# Editing a nanobody against adenosylmethionine decarboxylase

The target, adenosylmethionine decarboxylase: MNTSGIQSIAVKVSGSNSALLDDADGLQKLMRDIAEAAGLHHLESVTHQFSPQGISAALLLSESHIAIHTWPESGVAYIAMTTCKMLDDDKLQQIKELAAQLLGAKNIIMKEMTL

The starting nanobody, numbered sequentially along its chain: EVQLVESGGGLVQPGGSLRLSCAASGFKFSLGAMYWVRQAPGKGLEWVATIFYDGRLKYYVDSVKGRFTISRDNAKKSLYLQMNSLRAEDTAVYYCARRRLIFLSEYEEEVGPPYRGQGTLVTVSS

In silico complex, binder last:
């Protein structure tokens, strides 16, 4: 592989505020804010709002992406993020706190893998 | 020991301004989000604003957007709230606050209870 490492980050939040999980504009802003906190440049976005509720959305970054999928009825969201800019433990913790705060979560699980 | 000490409250006329300060100690101030909450007479706590560690990301409750500005000085371990165009409904005790994530396991954390100071009273009275 002729590149620096690739970092994959998976986040699950639970106990989240249902209205926040069904707010498409707010979730896109959340993804842009995560990108900014990580020092990443965003490009384009896509959003799909399900009936009666729930959202799948993605934000394309210069060399990677952020995606979010929400289940407002269960208070659960999954965030997936891939980056070629390796994030250290302090940055990962700050992204974790950002996600938990902005989604009003009670619990958060984060796992990461470097390829 | 974590300590948060708010100051700068007082009596002000509608349309006036106040600047609240919070002195923090006992934790790595620069590595955590900080926020202001307030409690109006007879009401519960209301979140007002949040600022993230480098000060670039800021968030406000709708009722104060455009009037209040949160800021921080990491070198002085201080948090600020500039309140302009104050209204009677802004009357409250204002608290500087921090929440932290508490490990439950290697991968799972719980959002812990807020740590907040004793508060500073802001009264907006015509």
């Amino acid at each position: 592989m002729n590149t620096s490492g690739i970092q994959s980050i998976a986040v699950k939040v639970s106990g989240s505020n249902s209205a926040l999980l069904d707010d498409a504009d707010g979730l896109q802003k959340l993804m842009r804010d995560i990108a900014e906190a990580a020092g990443l440049h965003h490009l384009e976005s896509v959003t799909h709002q399900f009936s009666p509720q729930g959202i799948s959305a993605a934000l394309l970054l210069s060399e990677s992406h952020i995606a979010i999928h929400t289940w407002p009825e269960s208070g659960v969201a999954y965030i997936a993020m891939t980056t070629c800019k390796m994030l250290d433990d302090d940055k990962l913790q700050q992204i974790k706190e950002l996600a938990a705060q902005l989604l009003g979560a009670k619990n958060i699980i984060m796992k990461e893998m470097t390829l | 020991e974590v300590q948060l000490v708010e100051s700068g409250g007082g009596l002000v006329q509608p349309g006036g301004s106040l600047r609240l300060s919070c002195a923090a100690s006992g934790f790595k101030f620069s590595l955590g989000a900080m926020y202001w909450v307030r409690q109006a007479p007879g009401k519960g706590l209301e979140w007002v604003a949040t600022i993230f560690y480098d000060g670039r990301l800021k968030y406000y409750v709708d009722s104060v957007k455009g009037r209040f500005t949160i800021s921080r000085d990491n070198a002085k371990k201080s948090l600020y709230l500039q309140m302009n165009s104050l209204r009677a409904e802004d009357t409250a005790v204002y608290y500087c606050a921090r929440r932290r994530l508490i490990f439950l396991s290697e991968y799972e954390e719980e959002v812990g209870p807020p740590y907040r100071g004793q508060g500073t009273l802001v009264t907006v009275s015509s």

Every structure and binding outcome here is a computed prediction, and nothing has been measured.

Design 1. The edit is Glu109→Trp, in the binder's CDR3 loop. The glutamate forms a salt bridge with target Lys96, and its backbone pairs with target Ile108. After the edit, predicted affinity is higher, and this design becomes the parent sequence, the one that further edits are made on and compared with. Tryptophan keeps the backbone pairing, lies against target Lys96 and Met110, and adds a backbone hydrogen bond to target Asn107. Its broad ring probably covers enough nonpolar surface to repay the lost salt bridge.

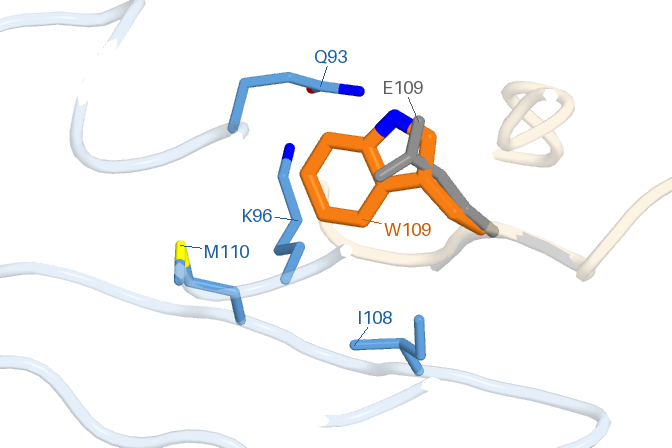
Glu109→Trp, with the old side chain in gray, the new one in orange, and target Gln93, Lys96, Ile108 and Met110 in blue. In every panel, a dashed line is a polar contact in that particular model; the text follows the consensus of the predictions, so the two can differ.

Design 2. Glu108→Thr and Val111→Asp both fall where CDR3 runs along a target strand. Glu108 hydrogen-bonds to target Asn107 and rests against it and Ile109, while Val111 pairs backbones with target Lys106. The expected effect on affinity is strongly detrimental, so the parent sequence stays. The variant cannot be placed reliably on the target. Aspartate is a poor strand former and may disturb the pairing, but either edit could be responsible.

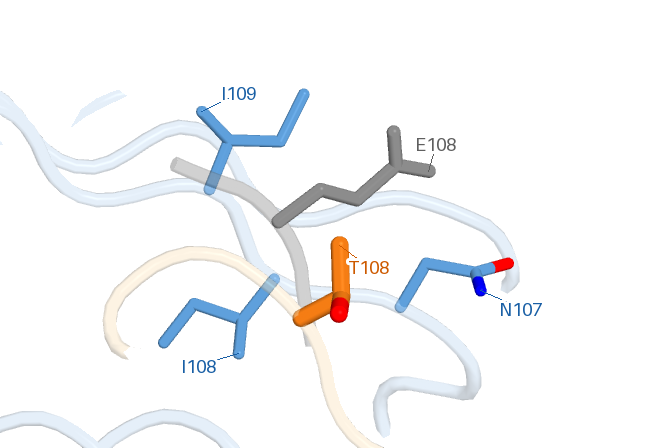
Glu108→Thr beside target Asn107, Ile108 and Ile109.

Design 3. Here Thr50→Gln is examined, at a CDR2 residue that sits against target Gln101 and hydrogen-bonds to it. Predicted binding is diminished, and the edit is dropped. The glutamine only grazes Gln101, and nearby packing shifts: binder Phe52 trades target Glu97 for Leu102, and binder Leu57 loses target Glu36 and Leu98. The longer side chain seems to fit poorly where a short one already reaches its partner.

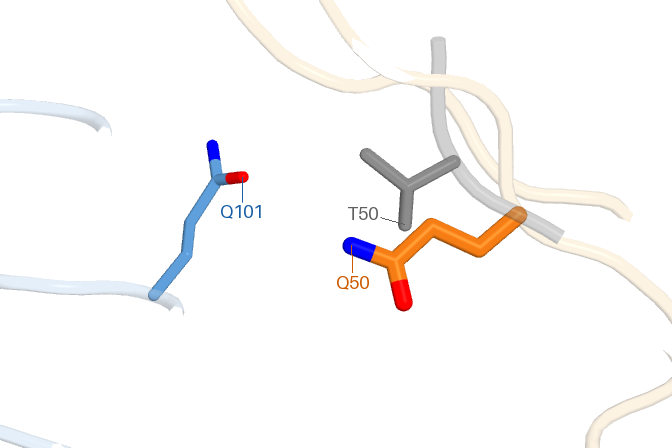
Thr50→Gln beside target Gln101.

Design 4. This design combines Gly32→His, Tyr107→Val and Val111→Glu. Gly32, in CDR1, just brushes target Glu97. Tyr107 pairs backbones with target Met110 and leans on Lys111, and Val111 pairs with target Lys106. What the edits do, basically, is sharply reduce predicted binding, and none is kept. No dependable bound arrangement emerges. Changing both ends of the paired stretch may unsettle it, though the added bulk at position 32 could also matter.

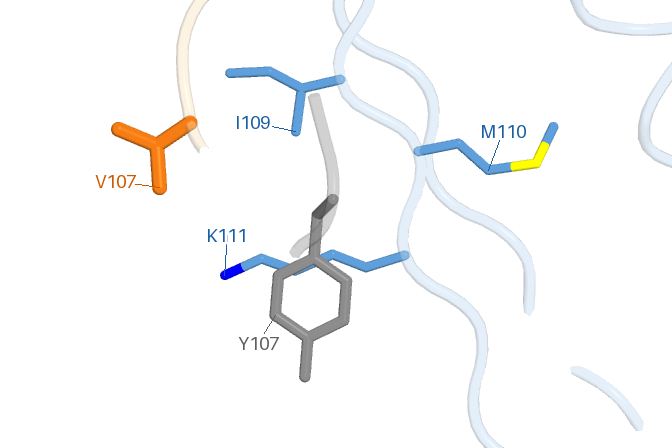
Tyr107→Val, with the variant laid onto the earlier design's pose, near target Ile109, Met110 and Lys111.

Design 5. Arg56→Lys changes a CDR2 residue that forms a salt bridge with target Glu36. The variant is predicted to bind about as strongly, and the parent sequence keeps arginine. Lysine carries the same charge but hardly reaches Glu36, and binder Leu57 also slips off that residue. The salt bridge appears to contribute little here.

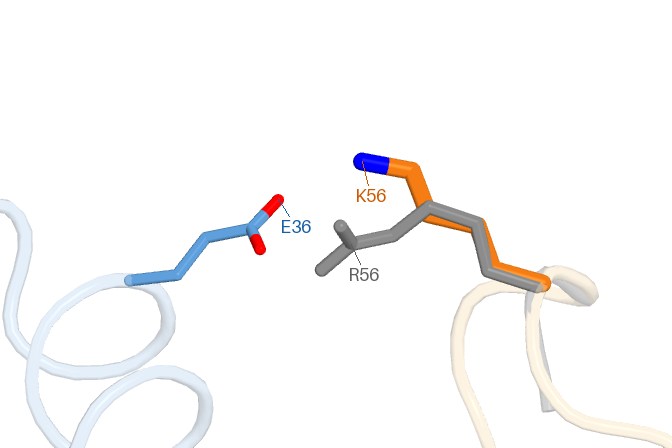
Arg56→Lys near target Glu36, with the old binder laid onto the new pose.

Design 6. Glu108→Asp shortens by one carbon the binder side chain that hydrogen-bonds to target Asn107 and lies against Ile109. The model estimates that this greatly diminishes binding, and the edit is discarded. There is no trustworthy complex to inspect. Since the charge is unchanged, the loss may reflect aspartate's shorter reach or its lower tendency to sit in a strand.

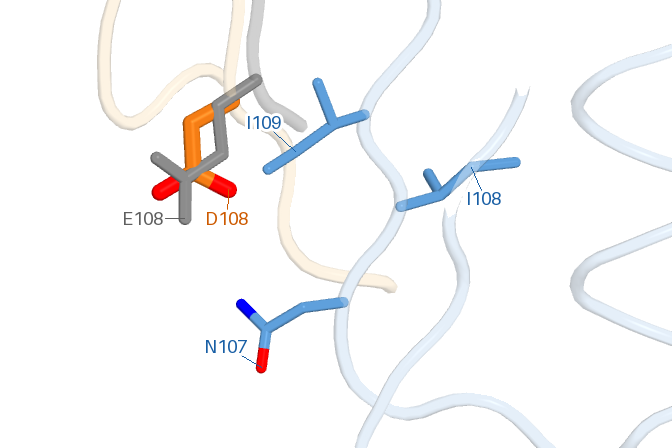
Glu108→Asp with target Asn107, Ile108 and Ile109.

Design 7. Glu108→Val puts a branched, nonpolar side chain in place of the same glutamate, opposite target Asn107 and Ile109. After the edit, computed affinity is far lower, so glutamate stays. The prediction settles on no clear placement. Valine suits strands well, so strand preference alone cannot be the explanation. This position may prefer a polar side chain without a branch next to the backbone.

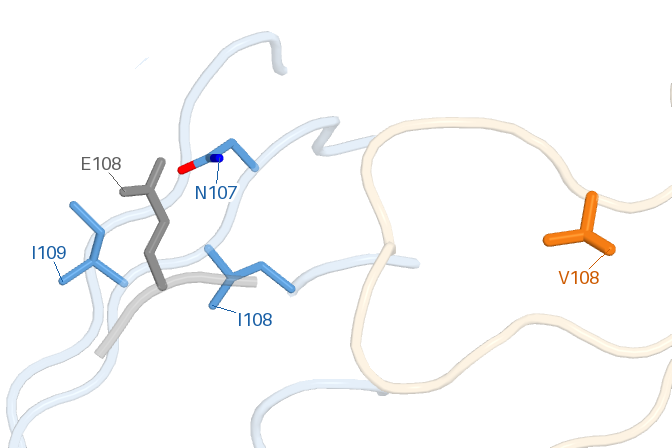
Glu108→Val, with the variant laid onto the earlier design's pose, beside target Asn107, Ile108 and Ile109.

Design 8. The edits are Phe52→Met in CDR2 and Leu101→Thr in CDR3. Phe52 lies on the target's helical Glu97, Leu98 and Gln101, and Leu101 on target Lys96, Glu97 and Ile108. The predicted effect on affinity is strongly beneficial, and both edits enter the parent sequence. Met52 still covers Glu97 and Leu98, while Thr101 only skims target Gln93. Binder Arg99 gains a salt bridge with target Glu97 and contact with Ala100, and binder Tyr59 reaches target Gln101, although binder Trp109 loses target Asn107 and Met110. Slimmer side chains may let their neighbors settle onto the helix, but neither edit can be credited alone.

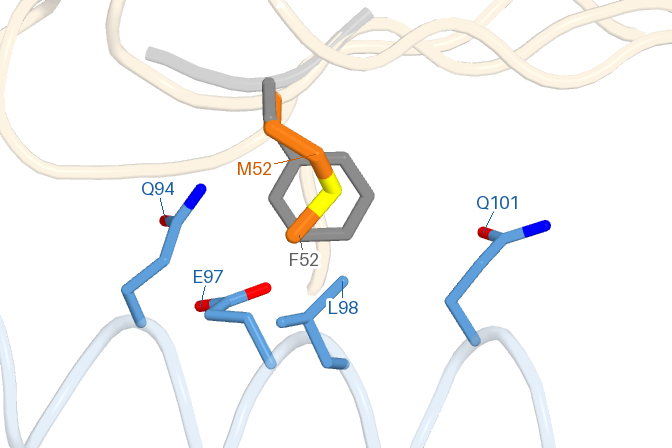
Phe52→Met among target Gln94, Glu97, Leu98 and Gln101.

Design 9. Here Arg56→Lys is examined in the new parent sequence, where the arginine has both a salt bridge with target Glu36 and a hydrogen bond to its backbone. Modelled binding is greatly diminished, and arginine is retained. Lysine makes only glancing contact with Glu36, and binder Arg99 loses its salt bridge with target Glu97. New hydrogen bonds, from binder Ala33 to target Glu97 and from binder Tyr53 to target Lys91, apparently do not compensate. The same edit is neutral in design 5, so the cost may come from the wider rearrangement.

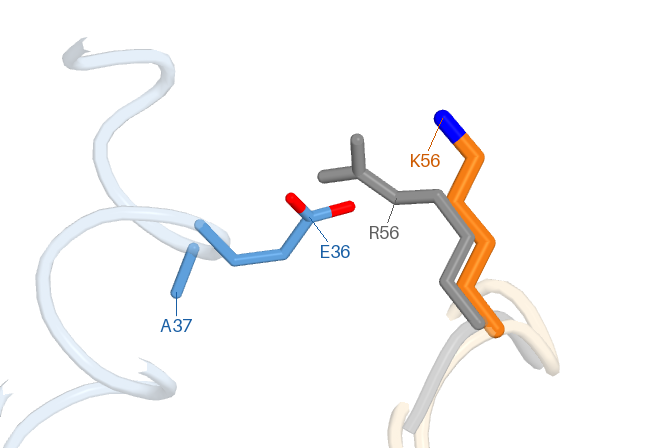
Arg56→Lys beside target Glu36 and Ala37.

Design 10. Leu31→Lys replaces a CDR1 residue that lightly touches target Asp90 and Gln93. What this edit does is boost predicted binding, and it is carried forward. The lysine rests against Asp90 and forms a salt bridge with it. A positive charge probably suits this acidic spot on the helix better than a hydrophobic group with little to cover.

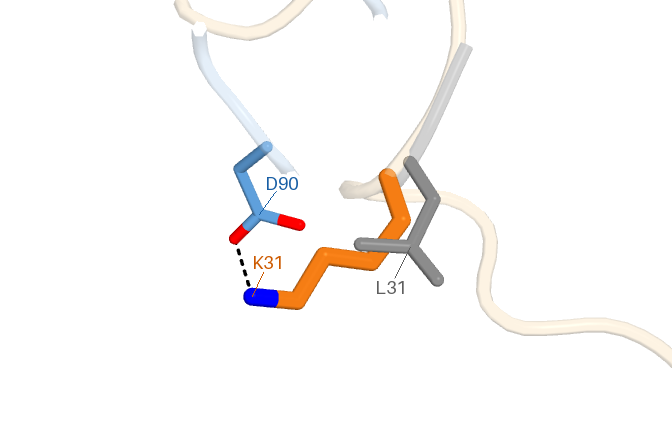
Leu31→Lys beside target Asp90.

Design 11. Ala33→Gln, Met52→Glu and Glu110→Gly come together. Met52 sits on target Glu97 and Leu98, while Ala33 only brushes target Glu97 and Glu110 grazes target Lys106 and Asn107. The variant is expected to bind much less strongly and is set aside. No convincing complex is predicted. Glutamate at 52 may be repelled by target Glu97, and glycine may loosen CDR3, but the three effects cannot be separated.

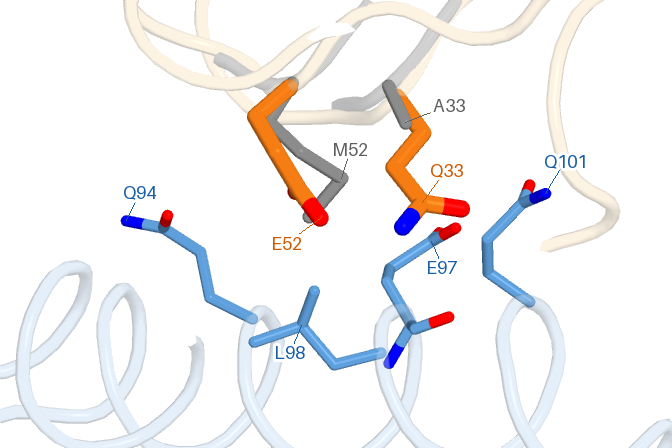
Met52→Glu and Ala33→Gln, with the variant laid onto the earlier design's pose, near target Gln94, Glu97, Leu98 and Gln101.

Design 12. The edits are Tyr59→Arg and Tyr107→Glu. Tyr59 spreads across target Lys29, Asp33, Leu98, Gln101 and Leu102, hydrogen-bonding to Asp33, and Tyr107 lies along target Met110 and Lys111. The model estimates a large loss of binding, so both tyrosines stay. The binder's position becomes uncertain. Arginine is plausibly a poor substitute for a ring that touches two leucines, though the glutamate may share the blame.

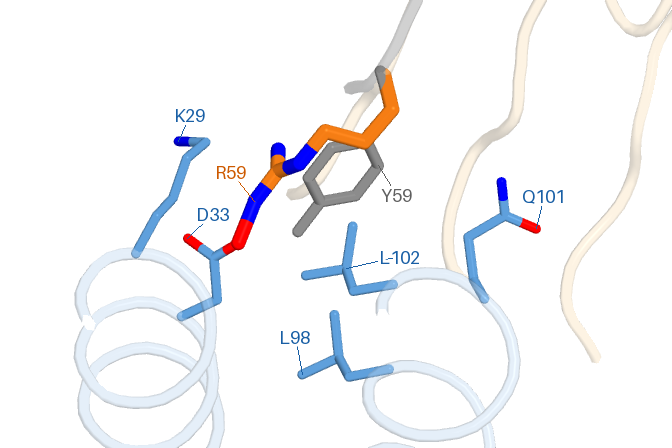
Tyr59→Arg among target Lys29, Asp33, Leu98, Gln101 and Leu102.

Design 13. This design makes Tyr53→Ile, Arg99→Phe and Thr101→Leu. Tyr53 contacts target Gln94 and Glu97, Arg99 bridges to target Glu97 and touches Ala100, and Thr101 skims target Gln93. After these edits, predicted affinity is about the same, and the parent sequence is unchanged. Ile53 meets target Gln93 and Gln94, with a backbone hydrogen bond to the latter. Phe99 covers target Glu97, Ala100 and Gln101, and Leu101 reaches target Lys96 and Glu97. These and other new contacts may offset the loss of the salt bridge and of binder Thr50's hold on target Gln101.

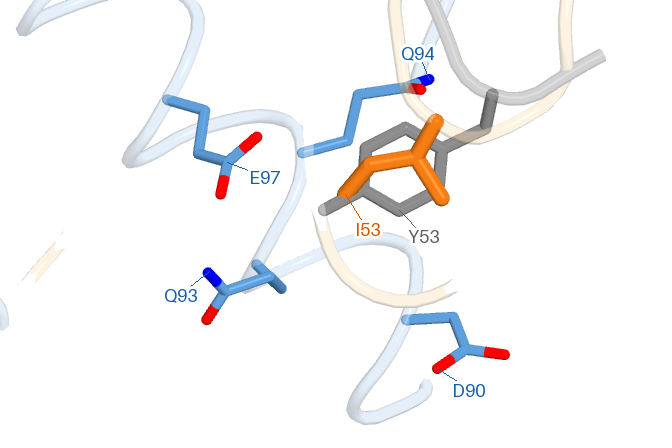
Tyr53→Ile near target Asp90, Gln93, Gln94 and Glu97.

Design 14. Tyr53→Gln and Thr101→Leu are joined by Phe103→Pro. Tyr53 lies on target Gln94 and Glu97, Thr101 scarcely meets target Gln93, and Phe103 has no lasting target contact. The expected effect on affinity is beneficial, and all three edits join the parent sequence. Gln53 keeps contact with Gln94, Leu101 rests on target Lys96 and Glu97, and binder Arg99 now touches and hydrogen-bonds to target Gln101. The gain may come from restoring leucine's packing while keeping that arginine. Pro103 has no steady contact either but could stiffen the loop, and no edit's share is isolated.

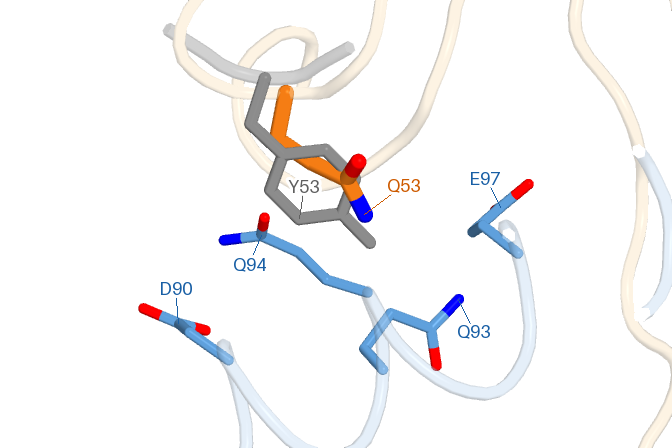
Tyr53→Gln near target Asp90, Gln93, Gln94 and Glu97.

Design 15. Here Leu104→His is examined, at a CDR3 residue in marginal contact with target Asn107. Predicted binding is essentially unaffected, and leucine stays. Histidine finds no consistent partner, and binder Leu101 loses its contact with target Lys96. Position 104 is probably too peripheral for this swap to matter.

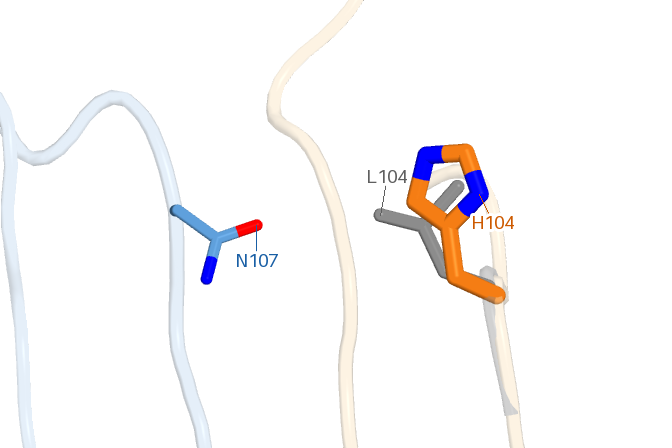
Leu104→His near target Asn107.

Design 16. Arg56→Asn and Glu108→Ser change the binder's salt-bridge partner for target Glu36 and its hydrogen-bond partner for target Asn107. What the pair does is leave modelled binding about as it is, and neither edit is adopted. Asn56 hardly touches Glu36, and Ser108 only brushes target Ile108 and Ile109. Neither interaction therefore seems essential in this parent sequence. The contacts do not explain why serine is tolerated when aspartate and valine are so costly in an earlier one.

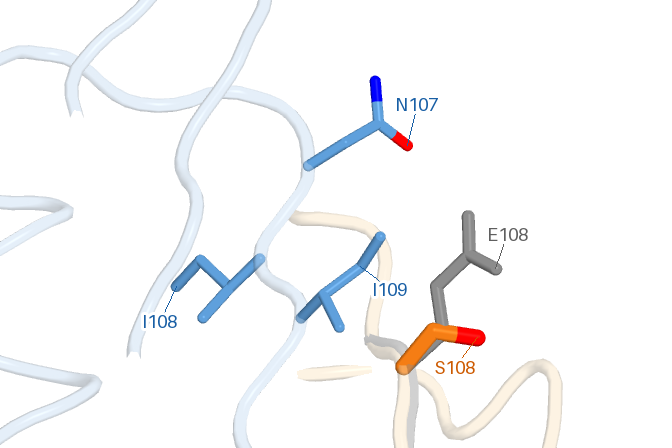
Glu108→Ser beside target Asn107, Ile108 and Ile109.

Design 17. The edits are Arg56→Gly and Tyr107→Ser. Arg56 bridges to target Glu36, and Tyr107 pairs backbones with target Met110 while leaning on Lys111. The variant is predicted to bind about as strongly, and the parent sequence stands. Glycine gives up the salt bridge, but serine keeps both of the tyrosine's contacts. This suggests that position 107 works largely through its backbone and needs no aromatic ring.

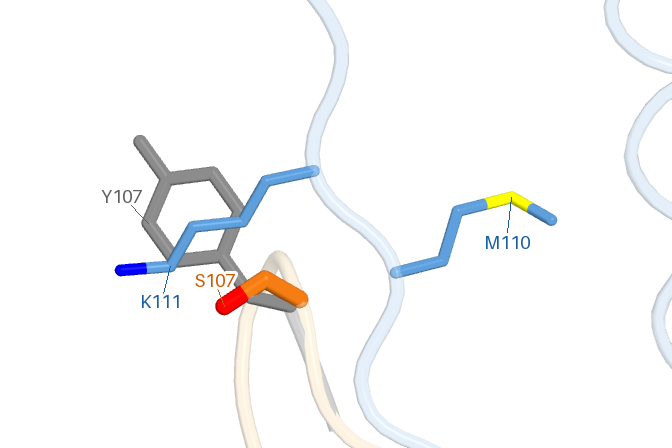
Tyr107→Ser beside target Met110 and Lys111.

The best overall is design 14, which has a confidently modelled interface and is predicted to bind far better than the start. It carries Leu31→Lys, Phe52→Met, Tyr53→Gln, Phe103→Pro and Glu109→Trp, with position 101 back at its original leucine.

Its sequence: EVQLVESGGGLVQPGGSLRLSCAASGFKFSKGAMYWVRQAPGKGLEWVATIMQDGRLKYYVDSVKGRFTISRDNAKKSLYLQMNSLRAEDTAVYYCARRRLIPLSEYEWEVGPPYRGQGTLVTVSS

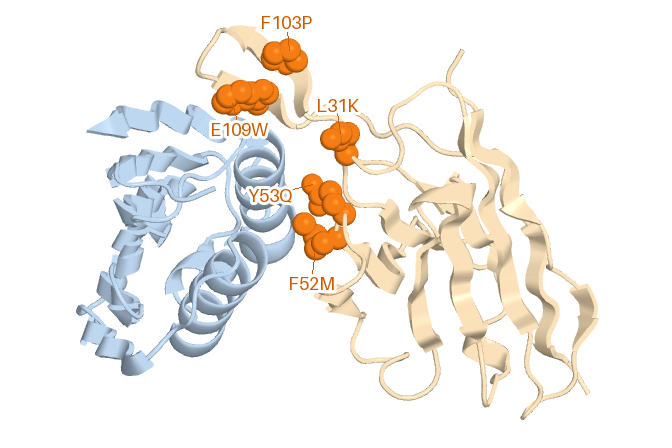
The whole final complex, with the target in pale blue, the binder in pale orange, and side chains that differ from the start as orange spheres.

The predictions favor a binder that holds both the target's strand and the helices beside it. Along the strand, binder positions 107, 109 and 111 pair backbones with target Met110, Ile108 and Lys106. Tryptophan is preferred to glutamate at 109, and 107 accepts tyrosine or serine. Valine is the safe choice at 111, since both designs with an acid there fare badly, albeit alongside other edits. At 108, glutamate is safest, serine is tolerated in one setting, and aspartate and valine are best avoided.

On the helices, the predictions favor a positive residue at binder position 31 facing target Asp90, and the short threonine over glutamine at 50 facing target Gln101. The best design also covers target Leu98 with binder Met52, Leu57 and Tyr59, and meets target Glu97 with binder Arg99 and Leu101. Charged residues at 52 or 59 appear only in combinations with much weaker predicted binding. Binder position 104 looks permissive, and so does 56 in most settings, although even lysine there can carry a large predicted cost depending on the surrounding sequence.